# Reading a Binder Interface, Mutation by Mutation: A DUF5983 Family Protein

The target is a DUF5983 family protein from *Dryocola clanedunensis*; the sequence used may be one domain of it.

Target sequence: MSNQSENKTAVPKILTGCQLRPVLECCISHLTARDAELMQELSRIKFEGEWIMDTGVGYLIRLDAHQHPLRRLRKFGLSRAARQLISRAVWQLDIGMIHFSQAGDELDGVPVFDW

Starting sequence of the 91-residue binder: HEEDDDFDLFREEIESFRILIFQIIEKAEKGDDKKEVKEEVARLLYIVLHFNDYVEEKGKNNDDFEDLSDDIEYVFEDLVDLYFALRYRQQ

Here is the predicted structure of the unmutated complex.
Amino acid sequence: MSNQSENKTAVPKILTGCQLRPVLECCISHLTARDAELMQELSRIKFEGEWIMDTGVGYLIRLDAHQHPLRRLRKFGLSRAARQLISRAVWQLDIGMIHFSQAGDELDGVPVFDW
Amino acid sequence: HEEDDDFDLFREEIESFRILIFQIIEKAEKGDDKKEVKEEVARLLYIVLHFNDYVEEKGKNNDDFEDLSDDIEYVFEDLVDLYFALRYRQQ
Repeated sequence: MSNQSENKTAVPKILTGCQLRPVLECCISHLTARDAELMQELSRIKFEGEWIMDTGVGYLIRLDAHQHPLRRLRKFGLSRAARQLISRAVWQLDIGMIHFSQAGDELDGVPVFDW
Repeated sequence: HEEDDDFDLFREEIESFRILIFQIIEKAEKGDDKKEVKEEVARLLYIVLHFNDYVEEKGKNNDDFEDLSDDIEYVFEDLVDLYFALRYRQQ
């Protein structure tokens, strides 16, 4: 219950049960060129495109929409560097999604690739 | 050589991690306390991450140890997926 909401706001009570999902936005340069090609291809496949999405400025992965996201990405051949970033982010930052974006910041200590 | 002994010891430890993952999956399927199981996974993730750092340092400039690093990374990834599954299967 928000102390800043006075008696005239009706919105807060209908928002119960909603989920909030942390998203890590980082630079697309953390993907190799092959990673980016793979993400583009996967985003066009019917079932994979539901959790791996081309946003127009990068690629968004809904990690919490798949039961075994890291194993699946590994089988598709996503680079070790990208999988290391994703797995550490999930464990350390408790993220549900990651967006590799042209607008994203380069993360300190994370490899970058020039393509 | 002594590096060969380390290699074998590291491979044995990797297999031990795989066995522990299997045991945790069985606990989760039996409906044990999900919080306790999730904490067990988190402890194992910490151990595997530090083990990976140790193996990578020991294997610097040795291609044979690079394969071990890959196997450890796969173990870590499987644990992260398990951690997610425990979260996904909440009430």

Every structure and every effect described here is computed by a structure prediction model, and none has been confirmed by experiment.

## Along helix 3

Trial 1 makes three mutations on the binder's helix 3: F to Y at position 76, A to R at position 85, and Y to R at position 88. In the parent sequence, F76 packs against the target's S87, R88 and W91, while A85 and Y88 only graze Q67 and D64. Predicted binding is weaker, so the parent sequence stays as it was. Y76 keeps S87 and R88 but loses W91. The two arginines gain contacts: R85 packs against Q67 and hydrogen-bonds H68, and R88 packs against D64 and hydrogen-bonds the backbone of D64 and H66. The contacts don't explain the loss, and with three changes at once, none can be singled out.

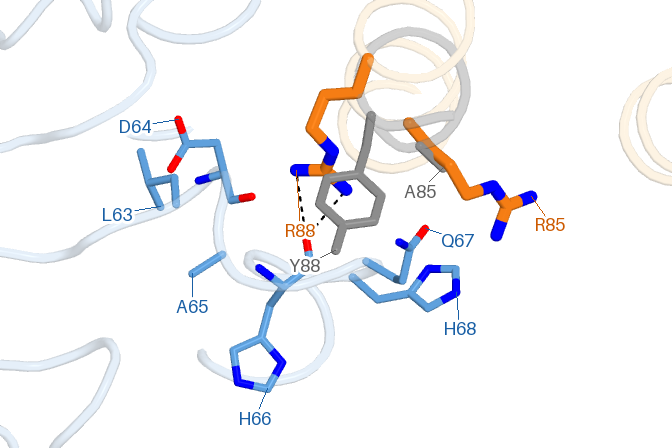
Y88R and A85R near the target's D64, H66, Q67 and H68, with the old side chains in gray, the new ones in orange and the target's residues in blue. In every panel, a dashed line is a polar contact in that particular model; a bond that most other predictions lack is treated as absent in the text.

Trial 2 also stays on helix 3, with E to H at position 73, Y to E at position 74, and D to A at position 81. E73 packs against the target's R80 and Q84 and forms a salt bridge with R88. Y74 packs against R74 and shares a backbone hydrogen bond with it. D81 packs against H68 and L70, and its side chain hydrogen-bonds the backbone of L70 and R71. Together the mutations are expected to hurt badly, and none is kept. H73 still packs against R80 and Q84 and hydrogen-bonds Q84, but its salt bridge is gone; E74 gains one with R74. A81 has only light contact with L70 and R71. Losing D81's hydrogen bonds may be part of the cost, though this trial cannot isolate it.

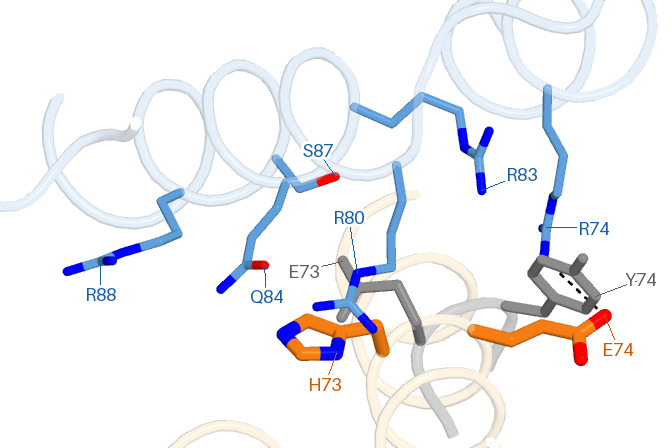
E73H and Y74E beside the target's R74, R80, Q84 and R88.

## Position 84 and the W91 side

Trial 3 combines L to M at position 45 and L to F at position 49, both on helix 2, with F to Y at position 84 on helix 3. L45 packs against the target's W91, L49 against R88 and W91, and F84 against L63, D64, P69 and V90. Predicted binding is essentially unchanged, and the parent sequence stands. All three new side chains keep the old packing. Y84 also hydrogen-bonds the backbone of I95, while R87 loses its hydrogen bond to the backbone of D94. These are swaps between side chains of broadly similar character, which may be why so little changes.

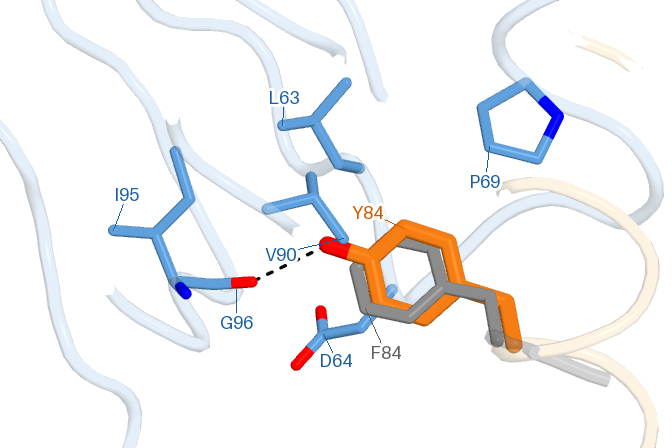
F84Y among the target's L63, D64, P69, V90 and I95.

Trial 4 returns to position 84 with a single mutation, F to I. The phenylalanine's neighbors are again the target's L63, D64, P69 and V90. This time predicted binding is stronger, and I84 is carried forward into a new parent sequence. The isoleucine keeps L63, D64 and V90 but gives up P69, which D81 now packs against. Nearby, Y83 picks up packing on V90 and a hydrogen bond to D94. A smaller side chain that is still greasy seems to suit this largely nonpolar patch, although the contacts alone don't show why it should beat phenylalanine.

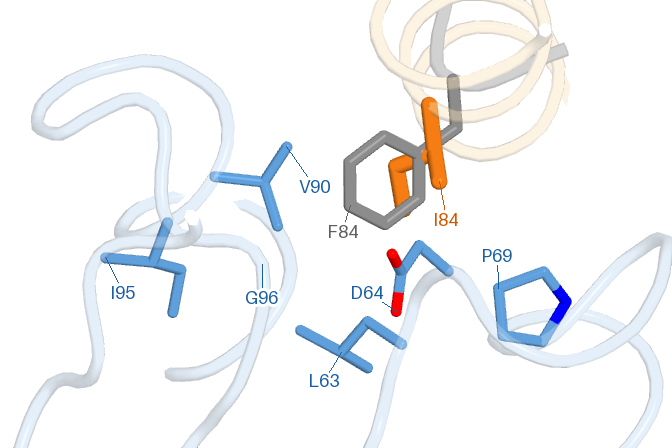
F84I among the target's L63, D64, P69 and V90.

## Helix 2 and the end of helix 3

Trial 5 makes L to T at position 49, Y to K at position 88, and Q to L at position 90. In the current parent sequence, L49 packs against the target's W91 and Q90 lightly touches Q19. Y88 is busier: it packs against R21, D64 and G96, its side chain hydrogen-bonds the backbone of D94 and G96, and its own backbone hydrogen-bonds Q19. Even so, the prediction barely moves, and the parent sequence is retained. T49 only skims W91, and L90 touches nothing steadily. K88 packs against D64 and hydrogen-bonds its backbone. The lysine's positive charge beside acidic D64 may help offset the contacts that disappear.

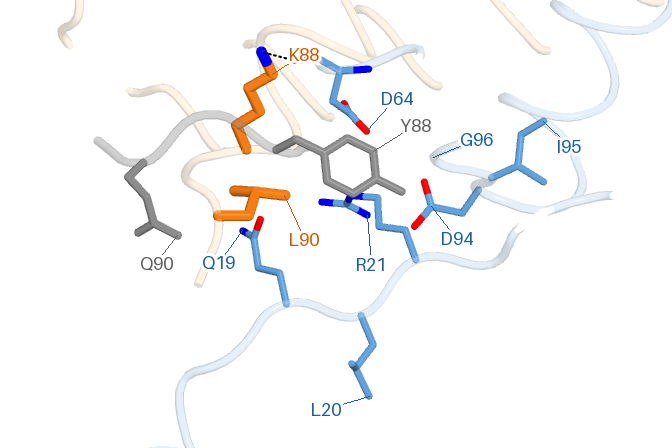
Y88K and Q90L near the target's Q19, R21, D64, D94 and G96.

Trial 6 tests Y to F at position 46 on helix 2, where the tyrosine packs against the target's W91. Little changes in the predicted binding, and the mutation is not adopted. F46 has only light contact with W91. The tyrosine's hydroxyl therefore appears to matter little here.

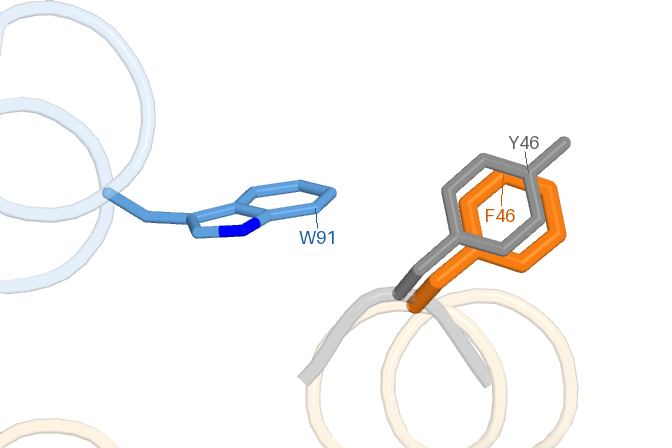
Y46F beside the target's W91.

Trial 7 changes R to K at position 87, near the end of helix 3. R87 packs against the target's D94 and forms a salt bridge with it. The outcome is level with the parent sequence, which keeps its arginine. K87 preserves both the packing and the salt bridge, so a positive charge opposite D94 is probably the feature that counts, more than the exact side chain carrying it.

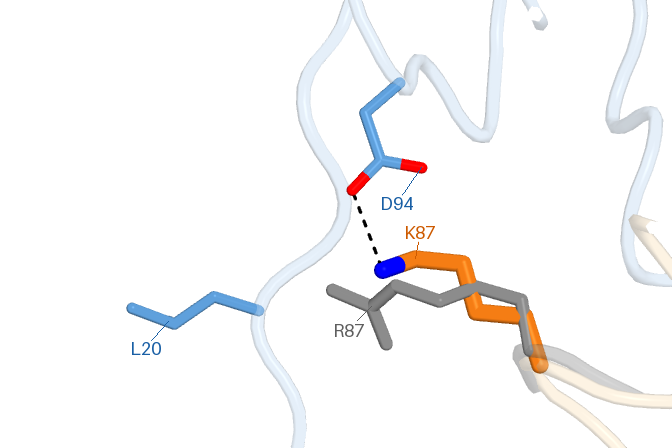
R87K beside the target's D94 and L20.

## Helix 1, helix 2 and position 77

Trial 8 spreads out, with I to Y at position 21 on helix 1 and two mutations on helix 2: Y to K at position 46 and E to N at position 56. I21 has no steady contact with the target, Y46 packs against W91, and E56 lightly touches R80. Predicted binding is stronger, and all three mutations join the parent sequence. Yet the new contacts are slim: Y21 grazes R71, K46 grazes W91, and N56 grazes R80. A42 starts packing against W91 as L49 stops. The contacts don't account for the gain, and it can't be assigned to any one of the three.

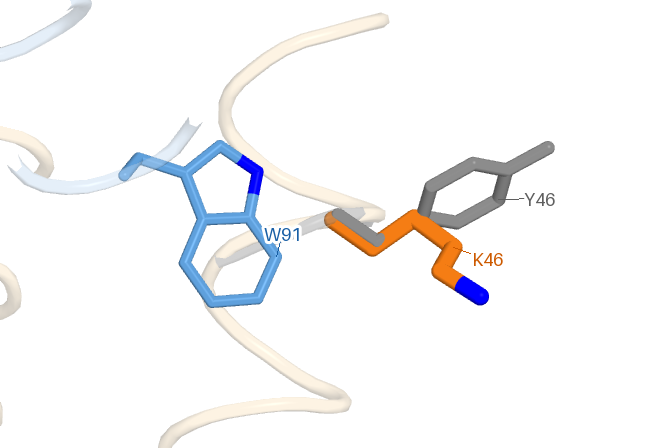
Y46K beside the target's W91.

Trial 9 mutates Y to F at position 21, L to M at position 45, and E to D at position 77. Y21 has its light contact with the target's R71, and L45 packs against W91. E77, on helix 3, packs against L70 and R83 and forms salt bridges with R74 and R83. The combination is expected to hurt, so the parent sequence is unchanged. F21 loses its contact, while M45 still packs against W91. D77 keeps L70 and the salt bridge with R74 and gains a hydrogen bond to S87, but loses R83 entirely. Aspartate is shorter than glutamate, which may explain the lost partner; whether that drives the overall result is not settled here.

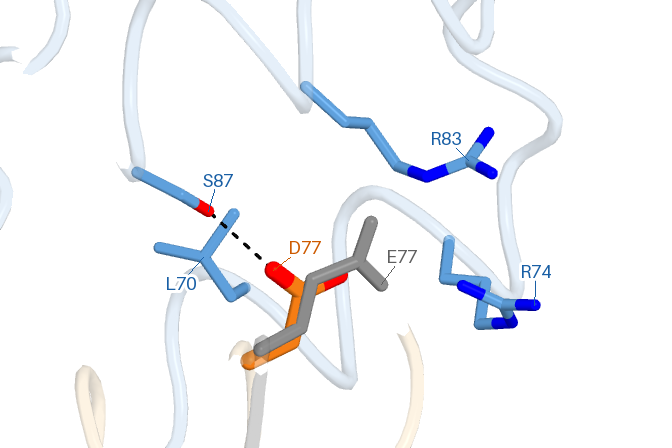
E77D among the target's L70, R74, R83 and S87.

Trial 10 is a single mutation, Y to F at position 83 on helix 3. Y83 packs against the target's V90 and W91 and hydrogen-bonds D94. Predicted binding is weaker, and the tyrosine stays. F83 packs only against V90. Phenylalanine has no hydroxyl to hydrogen-bond D94, a likely part of the cost. Other contacts shift too: L49 gains R88 and W91, while A42 and F76 lose W91.

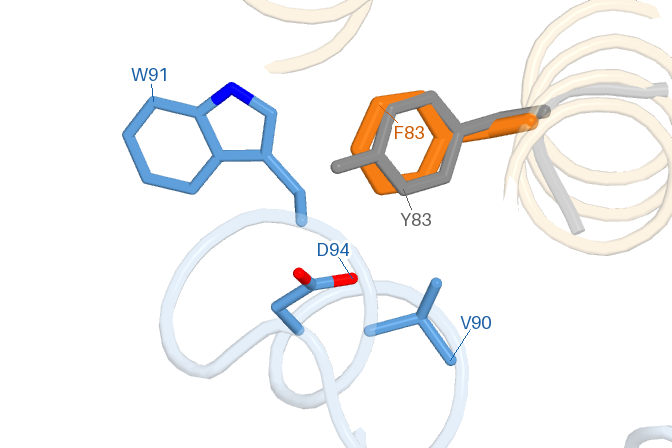
Y83F beside the target's V90, W91 and D94.

Trial 11 changes E to N at position 77, I to A at position 84, and R to M at position 87. The parent residues pair E77 with the target's R74 and R83, pack I84 against L63, D64 and V90, and pair R87 with D94. Predicted binding is far weaker, and the trio is dropped. N77 keeps L70 and hydrogen-bonds S87 but has no salt bridge; A84 just grazes V90; M87 has no steady contact. E73 gains salt bridges with R74 and R83, evidently not enough to compensate. Losing charge pairs and greasy packing together plausibly explains the size of the drop, but not each mutation's share.

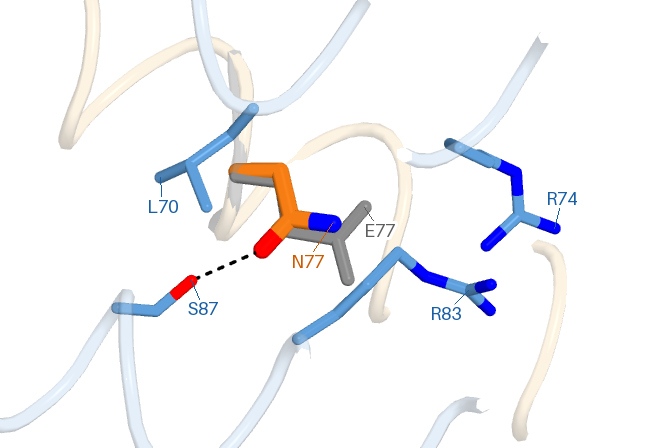
E77N among the target's L70, R74, R83 and S87.

Trial 12 looks at helix 1 alone, with Y to V at position 21. The tyrosine only grazes the target's R71. Predicted binding holds steady, and the parent sequence keeps Y21. V21 makes no steady contact, which suggests that the touch on R71 contributes little.

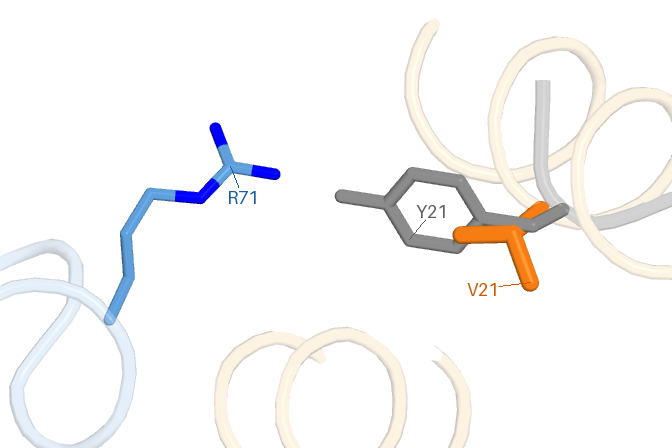
Y21V near the target's R71.

## The middle of helix 3

Trial 13 trims three side chains: S to A at position 69, F to L at position 76, and V to A at position 80. S69 hydrogen-bonds the target's R80, F76 packs against S87, R88 and W91, and V80 packs against L70, S87 and V90. The result is about even with the parent sequence, which is kept. A69 only grazes R80, L76 retains S87 alone, and A80 loses V90. Meanwhile L49 gains R88 and W91, and E73 gains a salt bridge with R83. Those gains may offset the losses, so this trial doesn't show that each trim is harmless.

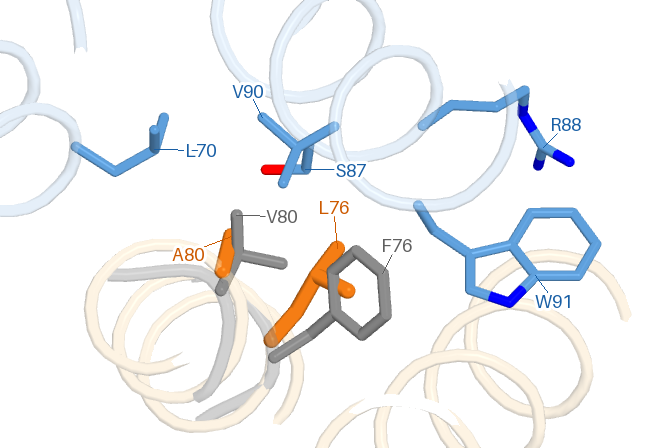
V80A and F76L near the target's L70, S87, R88, V90 and W91.

Trial 14 combines A to P at position 42, K to R at position 46, and E to Y at position 77. A42 packs against the target's W91, K46 touches it lightly, and E77 holds its salt bridges with R74 and R83. Together these are expected to hurt, and the parent sequence remains. P42 loses contact, and R46 touches W91 as lightly as before. Y77 packs against L70, R74, R83 and S87 and hydrogen-bonds Q84, but cannot form the salt bridges. Broad packing may be a poor substitute for negative charge beside two arginines, though P42 could also contribute.

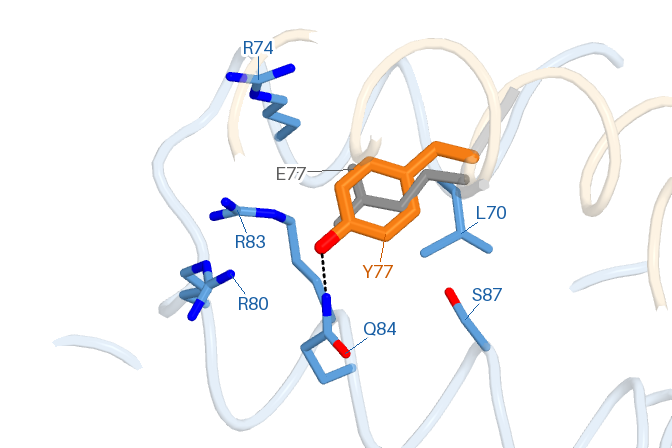
E77Y among the target's L70, R74, R83, Q84 and S87.

Trial 15 isolates position 81 with D to Y. D81 packs against the target's H68, P69 and L70, and its side chain hydrogen-bonds the backbone of L70 and R71. Predicted binding is much weaker, and the aspartate stays. Y81 packs against Q67, H68 and P69 but makes neither hydrogen bond. The bulkier aromatic ring seems unable to replace what the small acidic group provides.

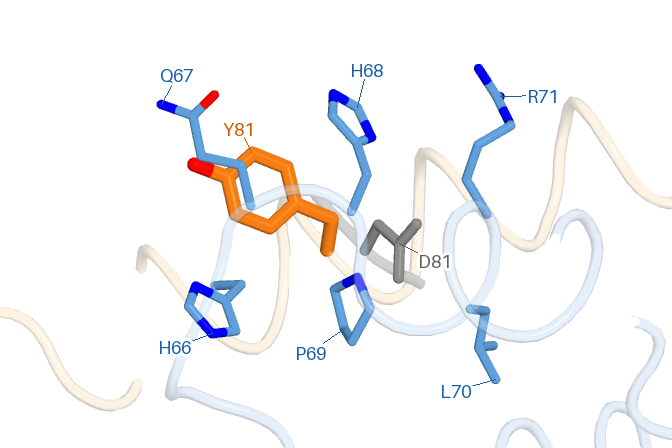
D81Y near the target's Q67, H68, P69, L70 and R71.

Trial 16 makes E to P at position 36 on helix 2, E to T at position 73, and Y to K at position 88. E36 doesn't touch the target. E73 packs against R80 and Q84 and forms a salt bridge with R88, while Y88 packs against R21, D64 and G96. Predicted binding is stronger, and all three mutations are carried forward. P36 still touches nothing. T73 keeps R80 and Q84 and hydrogen-bonds Q84, at the price of the salt bridge. K88 packs against D64 and hydrogen-bonds its backbone, and E66 gains a salt bridge with R80. Lysine's charge suits D64, but the same swap came with no net gain in trial 5, so the credit remains shared.

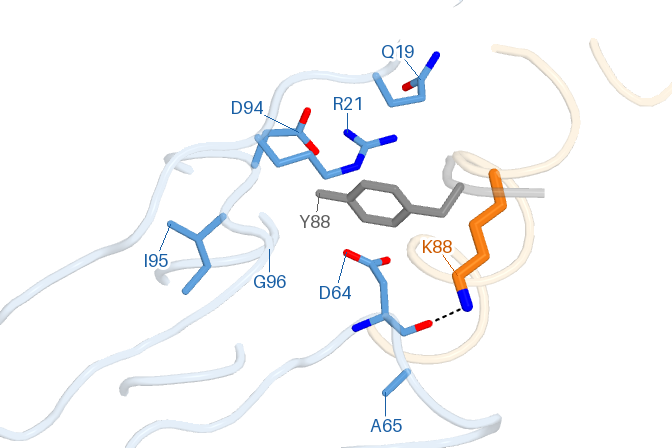
Y88K near the target's R21, D64, D94 and G96.

Trial 17 tests V to A at position 80 by itself. V80 packs against the target's L70, S87 and V90. Predicted binding is weaker, and valine is kept. A80 holds on to S87 only, and I84 loses P69. The smaller side chain probably leaves the greasy contact with L70 and V90 unfilled. Trial 13 included this mutation without a net cost, but there it came with two others.

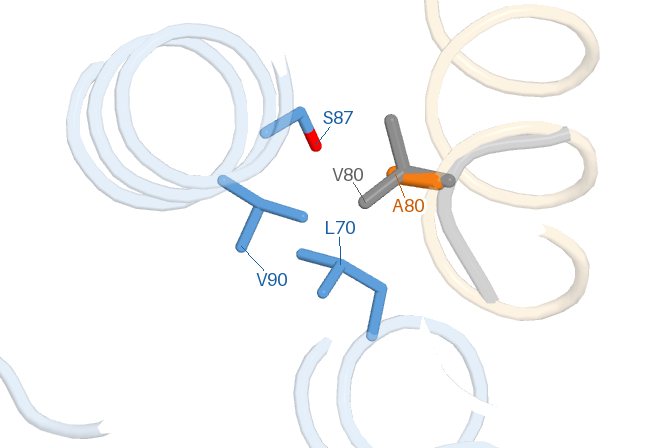
V80A beside the target's L70, S87 and V90.

Trial 18 mutates A to G at position 42, E to R at position 66, and D to K at position 81. A42 packs against the target's W91, E66 forms a salt bridge with R80, and D81 makes its familiar hydrogen bonds to the backbone of L70 and R71. Predicted binding is far weaker, and the parent sequence stands. The model does not place this variant reliably, so its new contacts can't be read. Two acidic residues have become basic on a surface rich in arginine, and the resulting repulsion is a plausible reason.

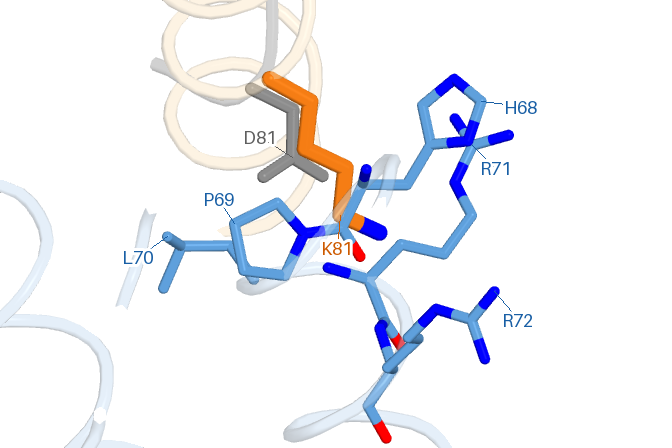
D81K laid onto the earlier design's pose, near the target's H68, P69, L70 and R71.

## The assembled interface

The best design overall is the parent sequence that emerged from trial 16. It carries I21Y, E36P, Y46K, E56N, E73T, F84I and Y88K, and its predicted binding is far stronger than that of the starting sequence.

Final binder sequence: HEEDDDFDLFREEIESFRILYFQIIEKAEKGDDKKPVKEEVARLLKIVLHFNDYVNEKGKNNDDFEDLSDDITYVFEDLVDLYIALRKRQQ

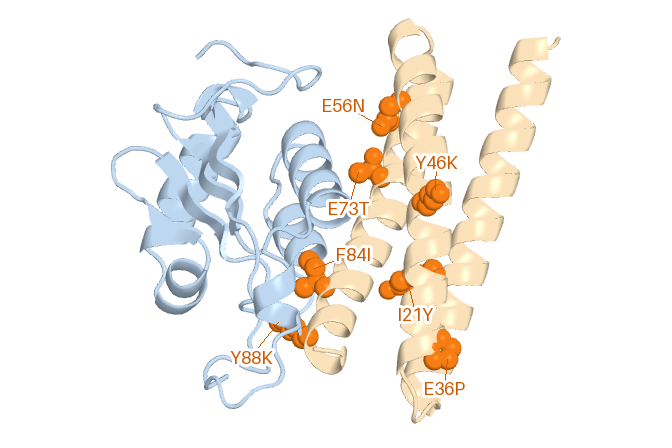
The whole final complex, with the target in pale blue, the binder in pale orange, and the side chains that differ from the start as orange spheres.

## What this target wants from a binder

The predictions favor a helix 3 that carries most of the interface, with acidic side chains facing the target's arginines. Position 81 has the clearest demand: keep aspartate, which hydrogen-bonds the backbone of L70 and R71. Tyrosine alone is predicted to be very costly, and alanine and lysine appear only in combinations that fare just as poorly. At position 77, glutamate pairs with R74 and R83; aspartate, asparagine and tyrosine all sit in weaker combinations, so keeping glutamate is sensible but not proven by a lone swap. Acidity isn't required everywhere, since threonine at position 73 belongs to the best design.

Between the charges, the target offers greasy ground around L63, L70 and V90. Isoleucine is favored at position 84 and valine over alanine at position 80. Position 83 favors tyrosine, which packs against V90 and W91 and reaches D94 with a hydrogen bond.

Near the target's acidic D64 and D94, positive charge fits. Arginine and lysine look interchangeable at position 87, and lysine is acceptable at position 88, though its own contribution is unresolved.

Helix 2 lies against W91 and is more forgiving: positions 45, 46 and 49 tolerate several side chains in the predictions. What to avoid is clearest on helix 3: basic residues facing the arginines, the loss of D81, and trimming the greasy side chains that cover L70 and V90.